# Designing a minibinder for a Pedobacter single-stranded DNA-binding protein

The target is single-stranded DNA-binding protein from Pedobacter.

Target sequence: MERVKNSVRLTGYAGADPVIVHFASEKKLARLSLGVHEFYKNSLGEAVDQTQWFQLIFWNQKVELVEGVVKKGSALRVEGKLSVQSFTDKNGEQRYLTEIVVNELEMVDKYQL

Starting binder: SDQFELMLLTLINFTNQFQRMYEDAVARGASEEEIEELREEVEEWRDMLAEFREKYAAYLRAQ

The two are predicted to dock like this:
Amino acid sequence: MERVKNSVRLTGYAGADPVIVHFASEKKLARLSLGVHEFYKNSLGEAVDQTQWFQLIFWNQKVELVEGVVKKGSALRVEGKLSVQSFTDKNGEQRYLTEIVVNELEMVDKYQL
Amino acid sequence: SDQFELMLLTLINFTNQFQRMYEDAVARGASEEEIEELREEVEEWRDMLAEFREKYAAYLRAQ
Repeated sequence: MERVKNSVRLTGYAGADPVIVHFASEKKLARLSLGVHEFYKNSLGEAVDQTQWFQLIFWNQKVELVEGVVKKGSALRVEGKLSVQSFTDKNGEQRYLTEIVVNELEMVDKYQL
Repeated sequence: SDQFELMLLTLINFTNQFQRMYEDAVARGASEEEIEELREEVEEWRDMLAEFREKYAAYLRAQ
């Protein structure tokens, strides 16, 4: 068994069709947003119903997991690792984006959402 | 979130990452083979970024 330091599994729905690019270098890349519903009662007993949005990225052969298959609203289970990207925004401030580098993806029944 | 913008940021970040790796390799006196391999990686990422900047500009015009 490999040592696990960075792993995440999520089930949700695609927020839009994937954005897919095939480069002249033969590299390919896809991006997709995944919405995960959360429904629970907080410490005050109040119902909370919210969607958490995660950014998914697919490299090279992993693009095949979504290309021609995943559409807006597709119900998905994904496994991957967290990656934090940093950049300087238009105002000169450092910003952070947490995304999931996807290793595995499967289509699931909408009941699992 | 705008996935075209996020794609652009991804390409910028990786281009910068490979540039730093190249600069670090030069600074620590790495082998000529390693330095050339990193130079080729930086060039490839710069080409991919340039290619996508054209797609991104077209995307913005269509908004």

All structures and binding effects here are computed estimates that await experimental confirmation.

## N16R

Does N16R, in the binder's first helix, give tighter, looser or the same predicted binding?

Result: About the same. Neither asparagine nor arginine makes steady contact with the target here. The starting binder remains the parent, meaning the best design so far, on which each variant is built.

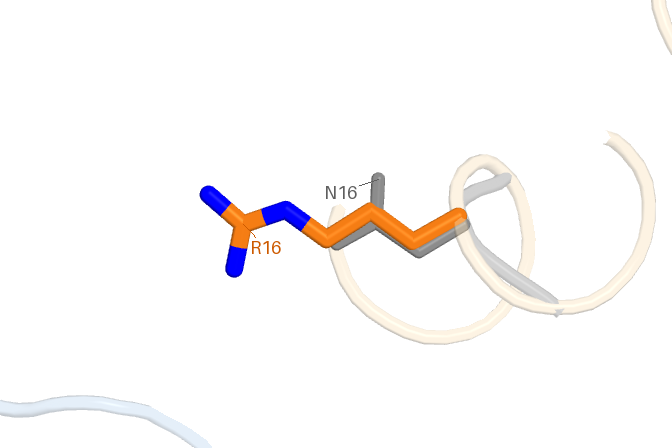
N16R, with the old side chain gray and the new one orange; target residues, otherwise blue, are too distant to draw. Dashes in these pictures mark polar contacts in a single prediction; the description keeps to bonds found in a majority of the models.

## L6E

Is L6E, in helix 1, expected to enhance or reduce affinity?

Result: Expected to reduce it. Leucine rests against target R31 and Q55. Glutamate forms a salt bridge with R31 instead, while binder Q3 loses its hydrogen bond to that arginine. The charge pair apparently fails to repay these losses, and the parent stays.

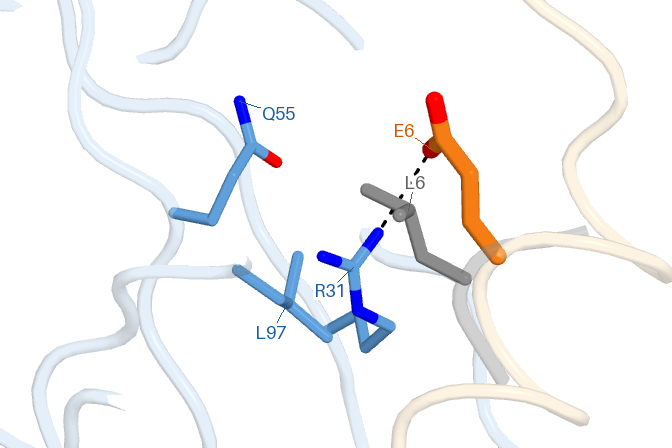
L6E with target R31, Q55 and L97.

## Q3H, L6Q, L11M and N13H

Are these helix 1 changes predicted to strengthen or weaken binding?

Result: Predicted to weaken it greatly. Binder H3 lacks glutamine's hydrogen bonds to target R31 and Q55, and binder H13 loses the bond to the target's S86 backbone. Binder Q6 bonds to R31 and M11 reaches target L29 and W59, but these gains seem insufficient. No single change can be blamed, and none is kept.

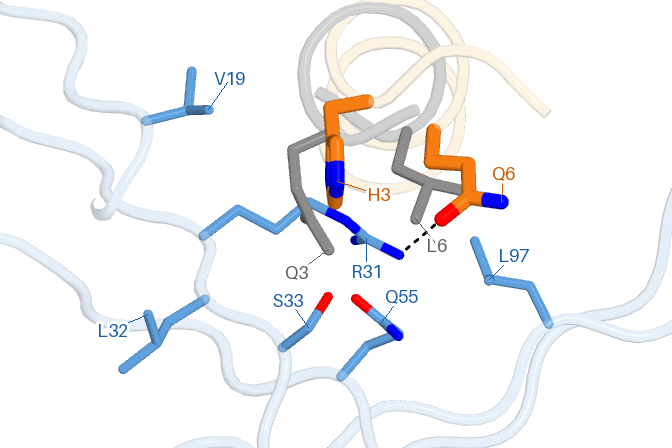
Q3H and L6Q with target V19, R31, Q55 and L97.

## D47E

Say whether D47E, in helix 2, raises predicted binding.

Result: It doesn't; predicted binding is flat. Both side chains are acidic and neither engages the target steadily, so the extra length seems to matter little. D47 stays.

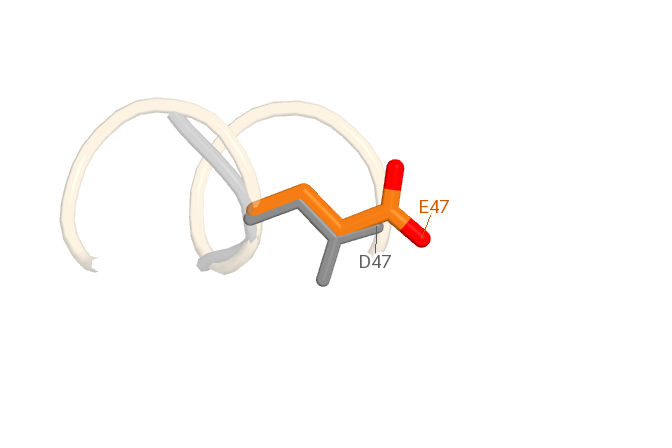
D47E, with no target residue near enough to draw.

## L6Q, T10Y, E44N and E51I

Do these changes, spread over both helices, help or harm predicted binding?

Result: They harm it severely, and the parent stands. The variant cannot be placed reliably on the target, so its contacts are unknown. In the parent, L6 and T10 meet target R31, E44 pairs with target K27, and E51 bonds to the target's A24 backbone. Disturbing all these together may be too costly.

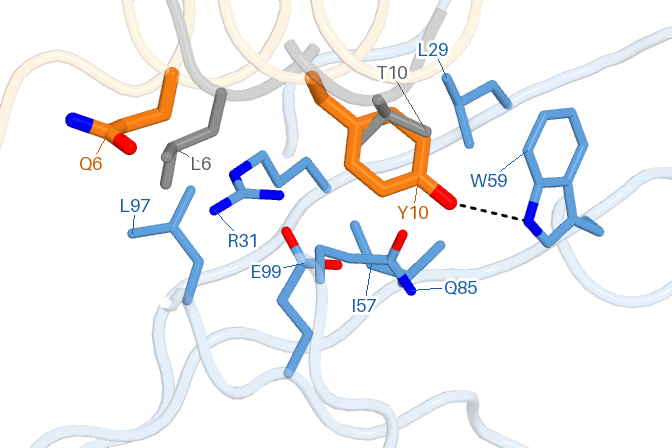
T10Y and L6Q with target residues including R31, W59 and E99.

## N13L, N16R, E41D and E44D

Would these changes, two in each helix, be expected to disrupt binding?

Result: No, they enhance predicted binding, and this variant becomes the parent. Binder L13 trades a hydrogen bond to the target's S86 backbone for packing against target Q85, F87 and L97, a largely nonpolar patch that suits leucine. Binder D44 loses target S25 but keeps the salt bridge to K27, and binder T10 gains a hydrogen bond to target E99.

Binder R16 and D41 have no steady partners. L13 is thus a plausible source of the gain, though no variant isolates it.

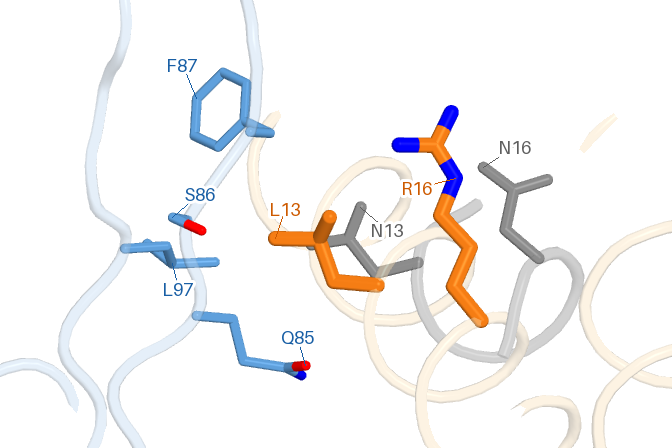
N13L and N16R with target Q85, S86, F87 and L97.

## M7V, L9W, T10K and Q17L

What is the verdict on these helix 1 changes: tighter, looser or the same predicted binding?

Result: Much looser, so the parent is kept. The shorter V7 no longer reaches target V19 and V21, and W9 exchanges target L97 for D89. Binder K10 forms a salt bridge with target E99 but lacks threonine's hydrogen bond to R31, while binder L17 finds no lasting contact. Lost nonpolar packing may outweigh the new charge pair.

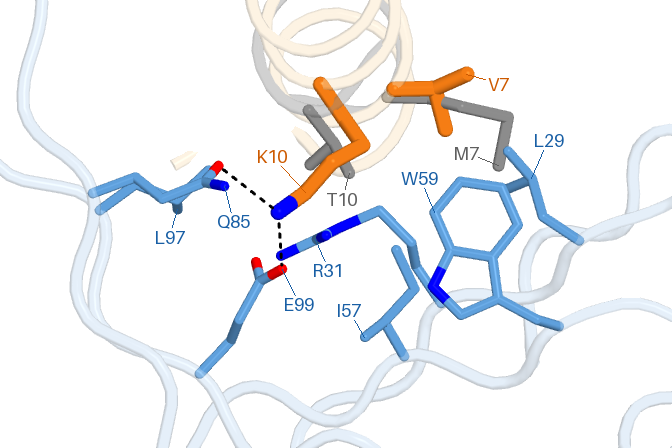
T10K and M7V with target residues including L29, R31, Q85 and E99.

## F4W

Is F4W, early in helix 1, expected to be affinity-enhancing or affinity-reducing?

Result: Expected to be reducing. Tryptophan lies against target V19, which phenylalanine only grazes in this parent. However, binder T10, F14 and D44 lose packing against target E99, I57 and K27, respectively. The larger ring may shift the binder's seating, and F4 stays.

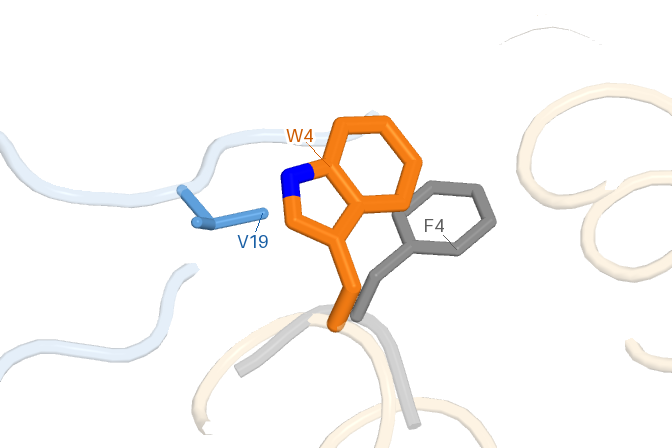
F4W with target V19.

## W45Y

Is W45Y, in helix 2, predicted to strengthen or weaken binding?

Result: Predicted to strengthen it, making this the new parent. Both rings contact target W59, and the gains appear elsewhere: binder L11 reaches W59, M7 meets target A30, and Q17 hydrogen-bonds to target Q85. The smaller aromatic ring may let helix 1 settle more snugly against the target's strands.

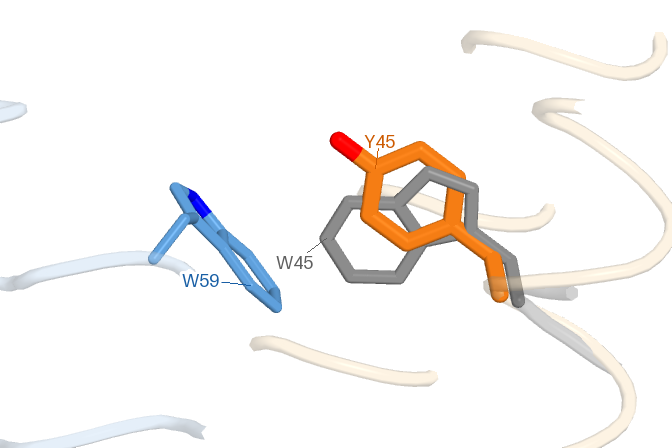
W45Y with target W59.

## L9W, L11V, R16L and Y45M

Say whether this combination raises predicted binding.

Result: It doesn't; it lowers it, and the parent stays. In helix 1, W9 loses target L97, while V11 loses target W59 and only brushes L29. Binder L16 drops the hydrogen bond that R16 makes to the target's S86 backbone in the current parent. In helix 2, M45 still touches W59. Thinner packing along helix 1 is a possible cause.

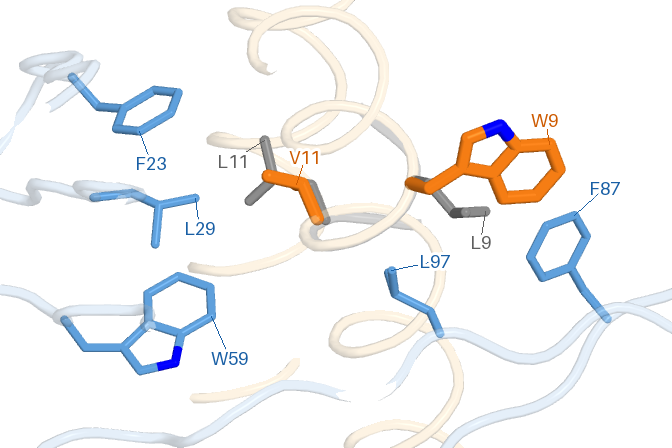
L9W and L11V with target F23, L29, W59, F87 and L97.

## L6I, L9N, L11H and D44L

Put plainly, do these changes help or harm predicted binding?

Result: They harm it greatly and are dropped. No dependable bound arrangement emerges, so only the parent offers clues. Polar residues replace helix 1 leucines that cover target F87, L97, L29 and W59, and a leucine at position 44 in helix 2 cannot form the salt bridge to target K27.

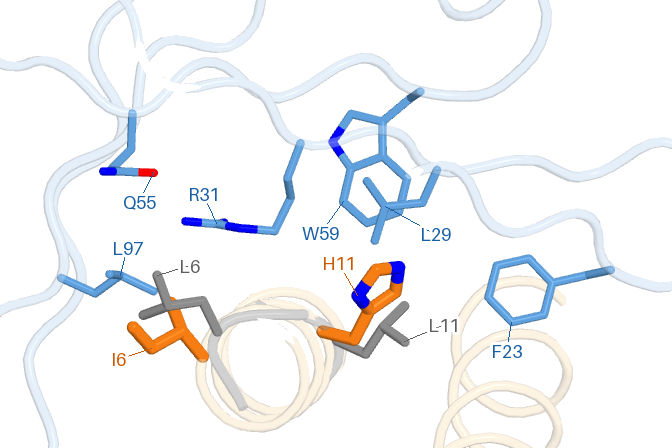
L6I and L11H laid onto the parent's pose, with target residues including L29, R31 and W59.

## Q3V, L6R, R16K and E51D

Would these changes be expected to disrupt binding?

Result: Yes, predicted binding is weaker, and the parent remains. In helix 1, V3 cannot reproduce glutamine's hydrogen bonds to target R31 and Q55, and R6 puts a positive charge beside R31. Binder K16 and helix 2's D51 lose bonds to the target backbone at S86 and A24, respectively. Repulsion and lost hydrogen bonds may both contribute.

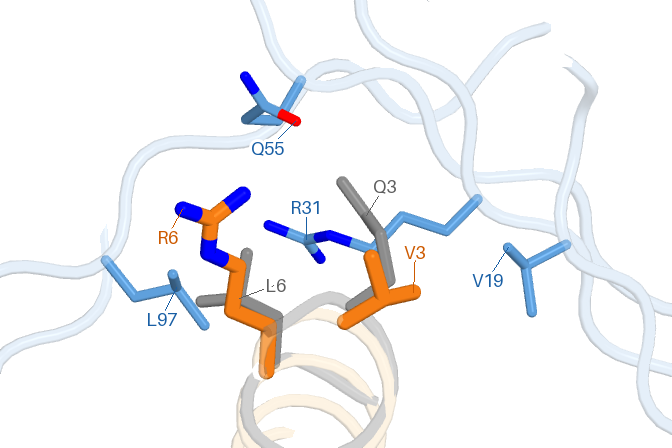
Q3V and L6R with target V19, R31, Q55 and L97.

## D47E on the current parent

Does D47E now give tighter, looser or the same predicted binding?

Result: About the same. This helix 2 position still has no steady target partner with either acid, and the change is not carried forward.

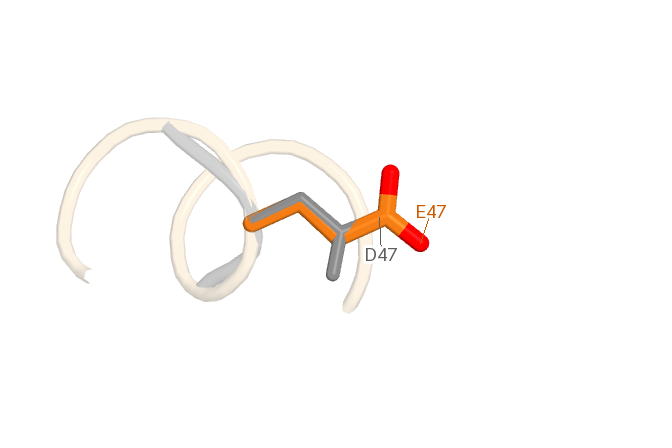
D47E, with no target residue within drawing distance.

## Q17M

Is Q17M, in helix 1, expected to enhance or reduce affinity?

Result: Expected to do neither. Methionine loses the hydrogen bond to target Q85 but still lies against it, suggesting that packing can suffice here. The parent keeps Q17.

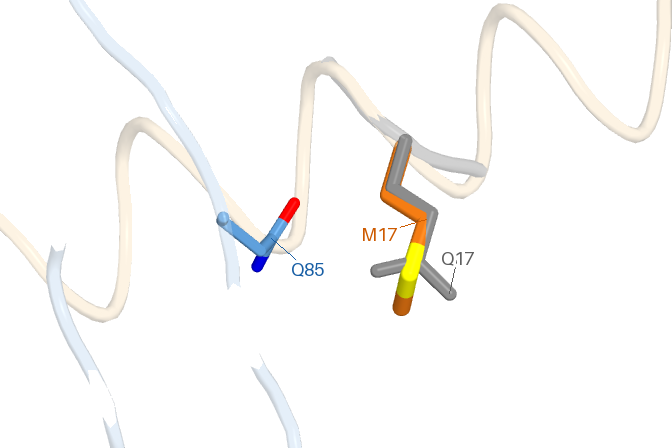
Q17M with target Q85.

## R16N

Is R16N, restoring the original helix 1 residue, predicted to strengthen or weaken binding?

Result: Neither; predicted binding stays about the same. Asparagine gives up arginine's hydrogen bond to the target's S86 backbone, so that bond appears dispensable. R16 stays in the parent.

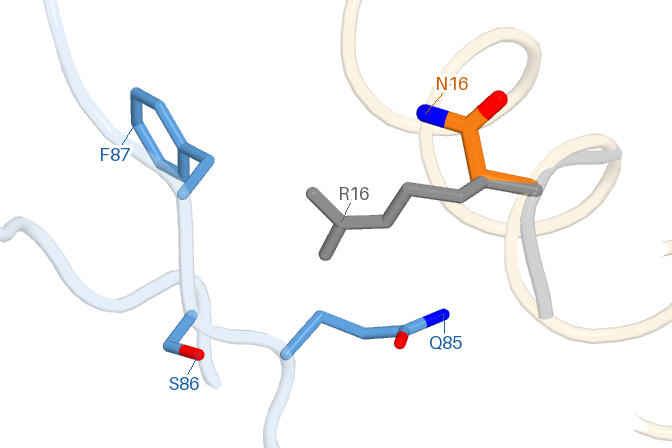
R16N with target Q85, S86 and F87.

## M7R, L13F, F14Y and Q17E

Say whether these helix 1 changes raise predicted binding.

Result: They don't; they lower it sharply and are discarded. The variant's position on the target is too uncertain to assign contacts. The parent's M7 sits in a mostly nonpolar site that includes target V19, V21 and L29, with R31 alongside, so arginine probably fits poorly. The other changes could also disturb contacts around target Q85 and W59.

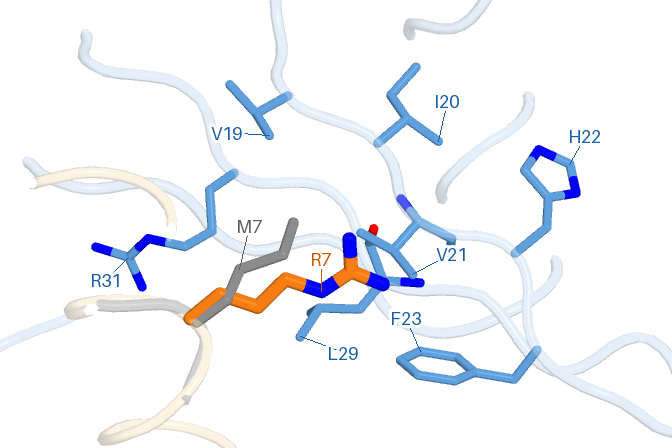
M7R laid onto the parent's pose, with target residues including V19, V21, L29 and R31.

## F52M

Does F52M, in helix 2, help or harm predicted binding?

Result: Neither, really. Methionine covers target V21 and F23 as phenylalanine does, suggesting that a sizeable nonpolar side chain serves with or without a ring. F52 stays.

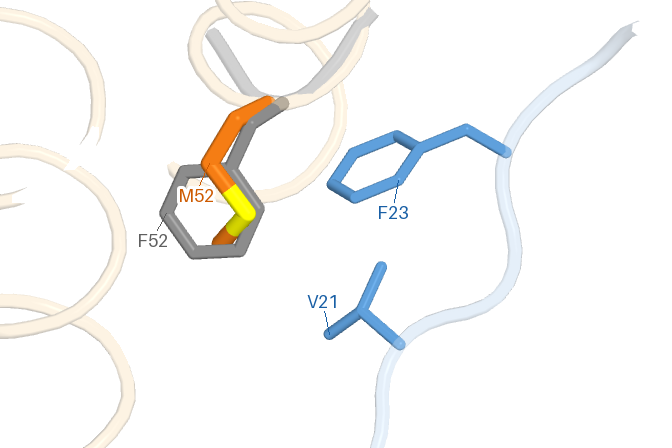
F52M with target V21 and F23.

## The final design

The best design carries N13L, N16R, E41D, E44D and W45Y. It is predicted to bind far better than the starting binder, with a confidently modelled interface.

Final sequence: SDQFELMLLTLILFTRQFQRMYEDAVARGASEEEIEELREDVEDYRDMLAEFREKYAAYLRAQ

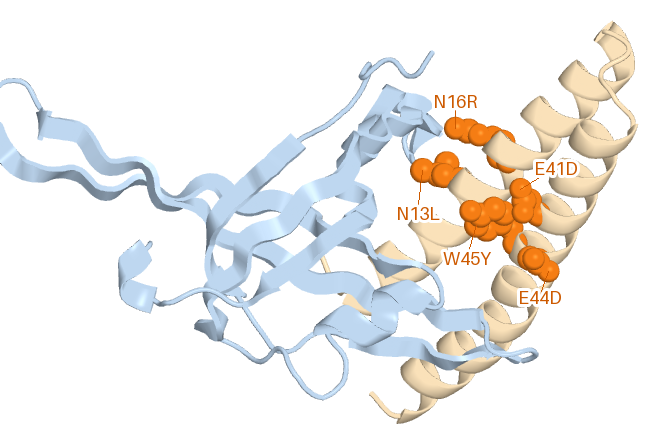
The final complex, with the target pale blue, the binder pale orange and side chains that differ from the start as orange spheres.

## What this target wants from a binder

The predictions favor nonpolar side chains laid across the target's strands. On helix 1, these are M7 among target V19, V21 and L29, L9 and L13 against target F87 and L97, and L11 and F14 around target W59. On helix 2, tyrosine is preferred to tryptophan at position 45, while M48 and either phenylalanine or methionine at 52 cover target F23.

The favored polar contacts join binder Q3 to target R31 and Q55, binder T10 to target R31 and E99, an acid at binder 44 to target K27, and binder E51 to the target's A24 backbone. Binder positions 16, 17 and 47 tolerate the single changes tried.

The predictions argue against glutamate in place of binder L6 and tryptophan in place of F4. Less certainly, because those changes come in groups, they also discourage positive charge near target R31, shorter or polar side chains at binder 7 and 11, and replacing binder L9 with tryptophan or asparagine.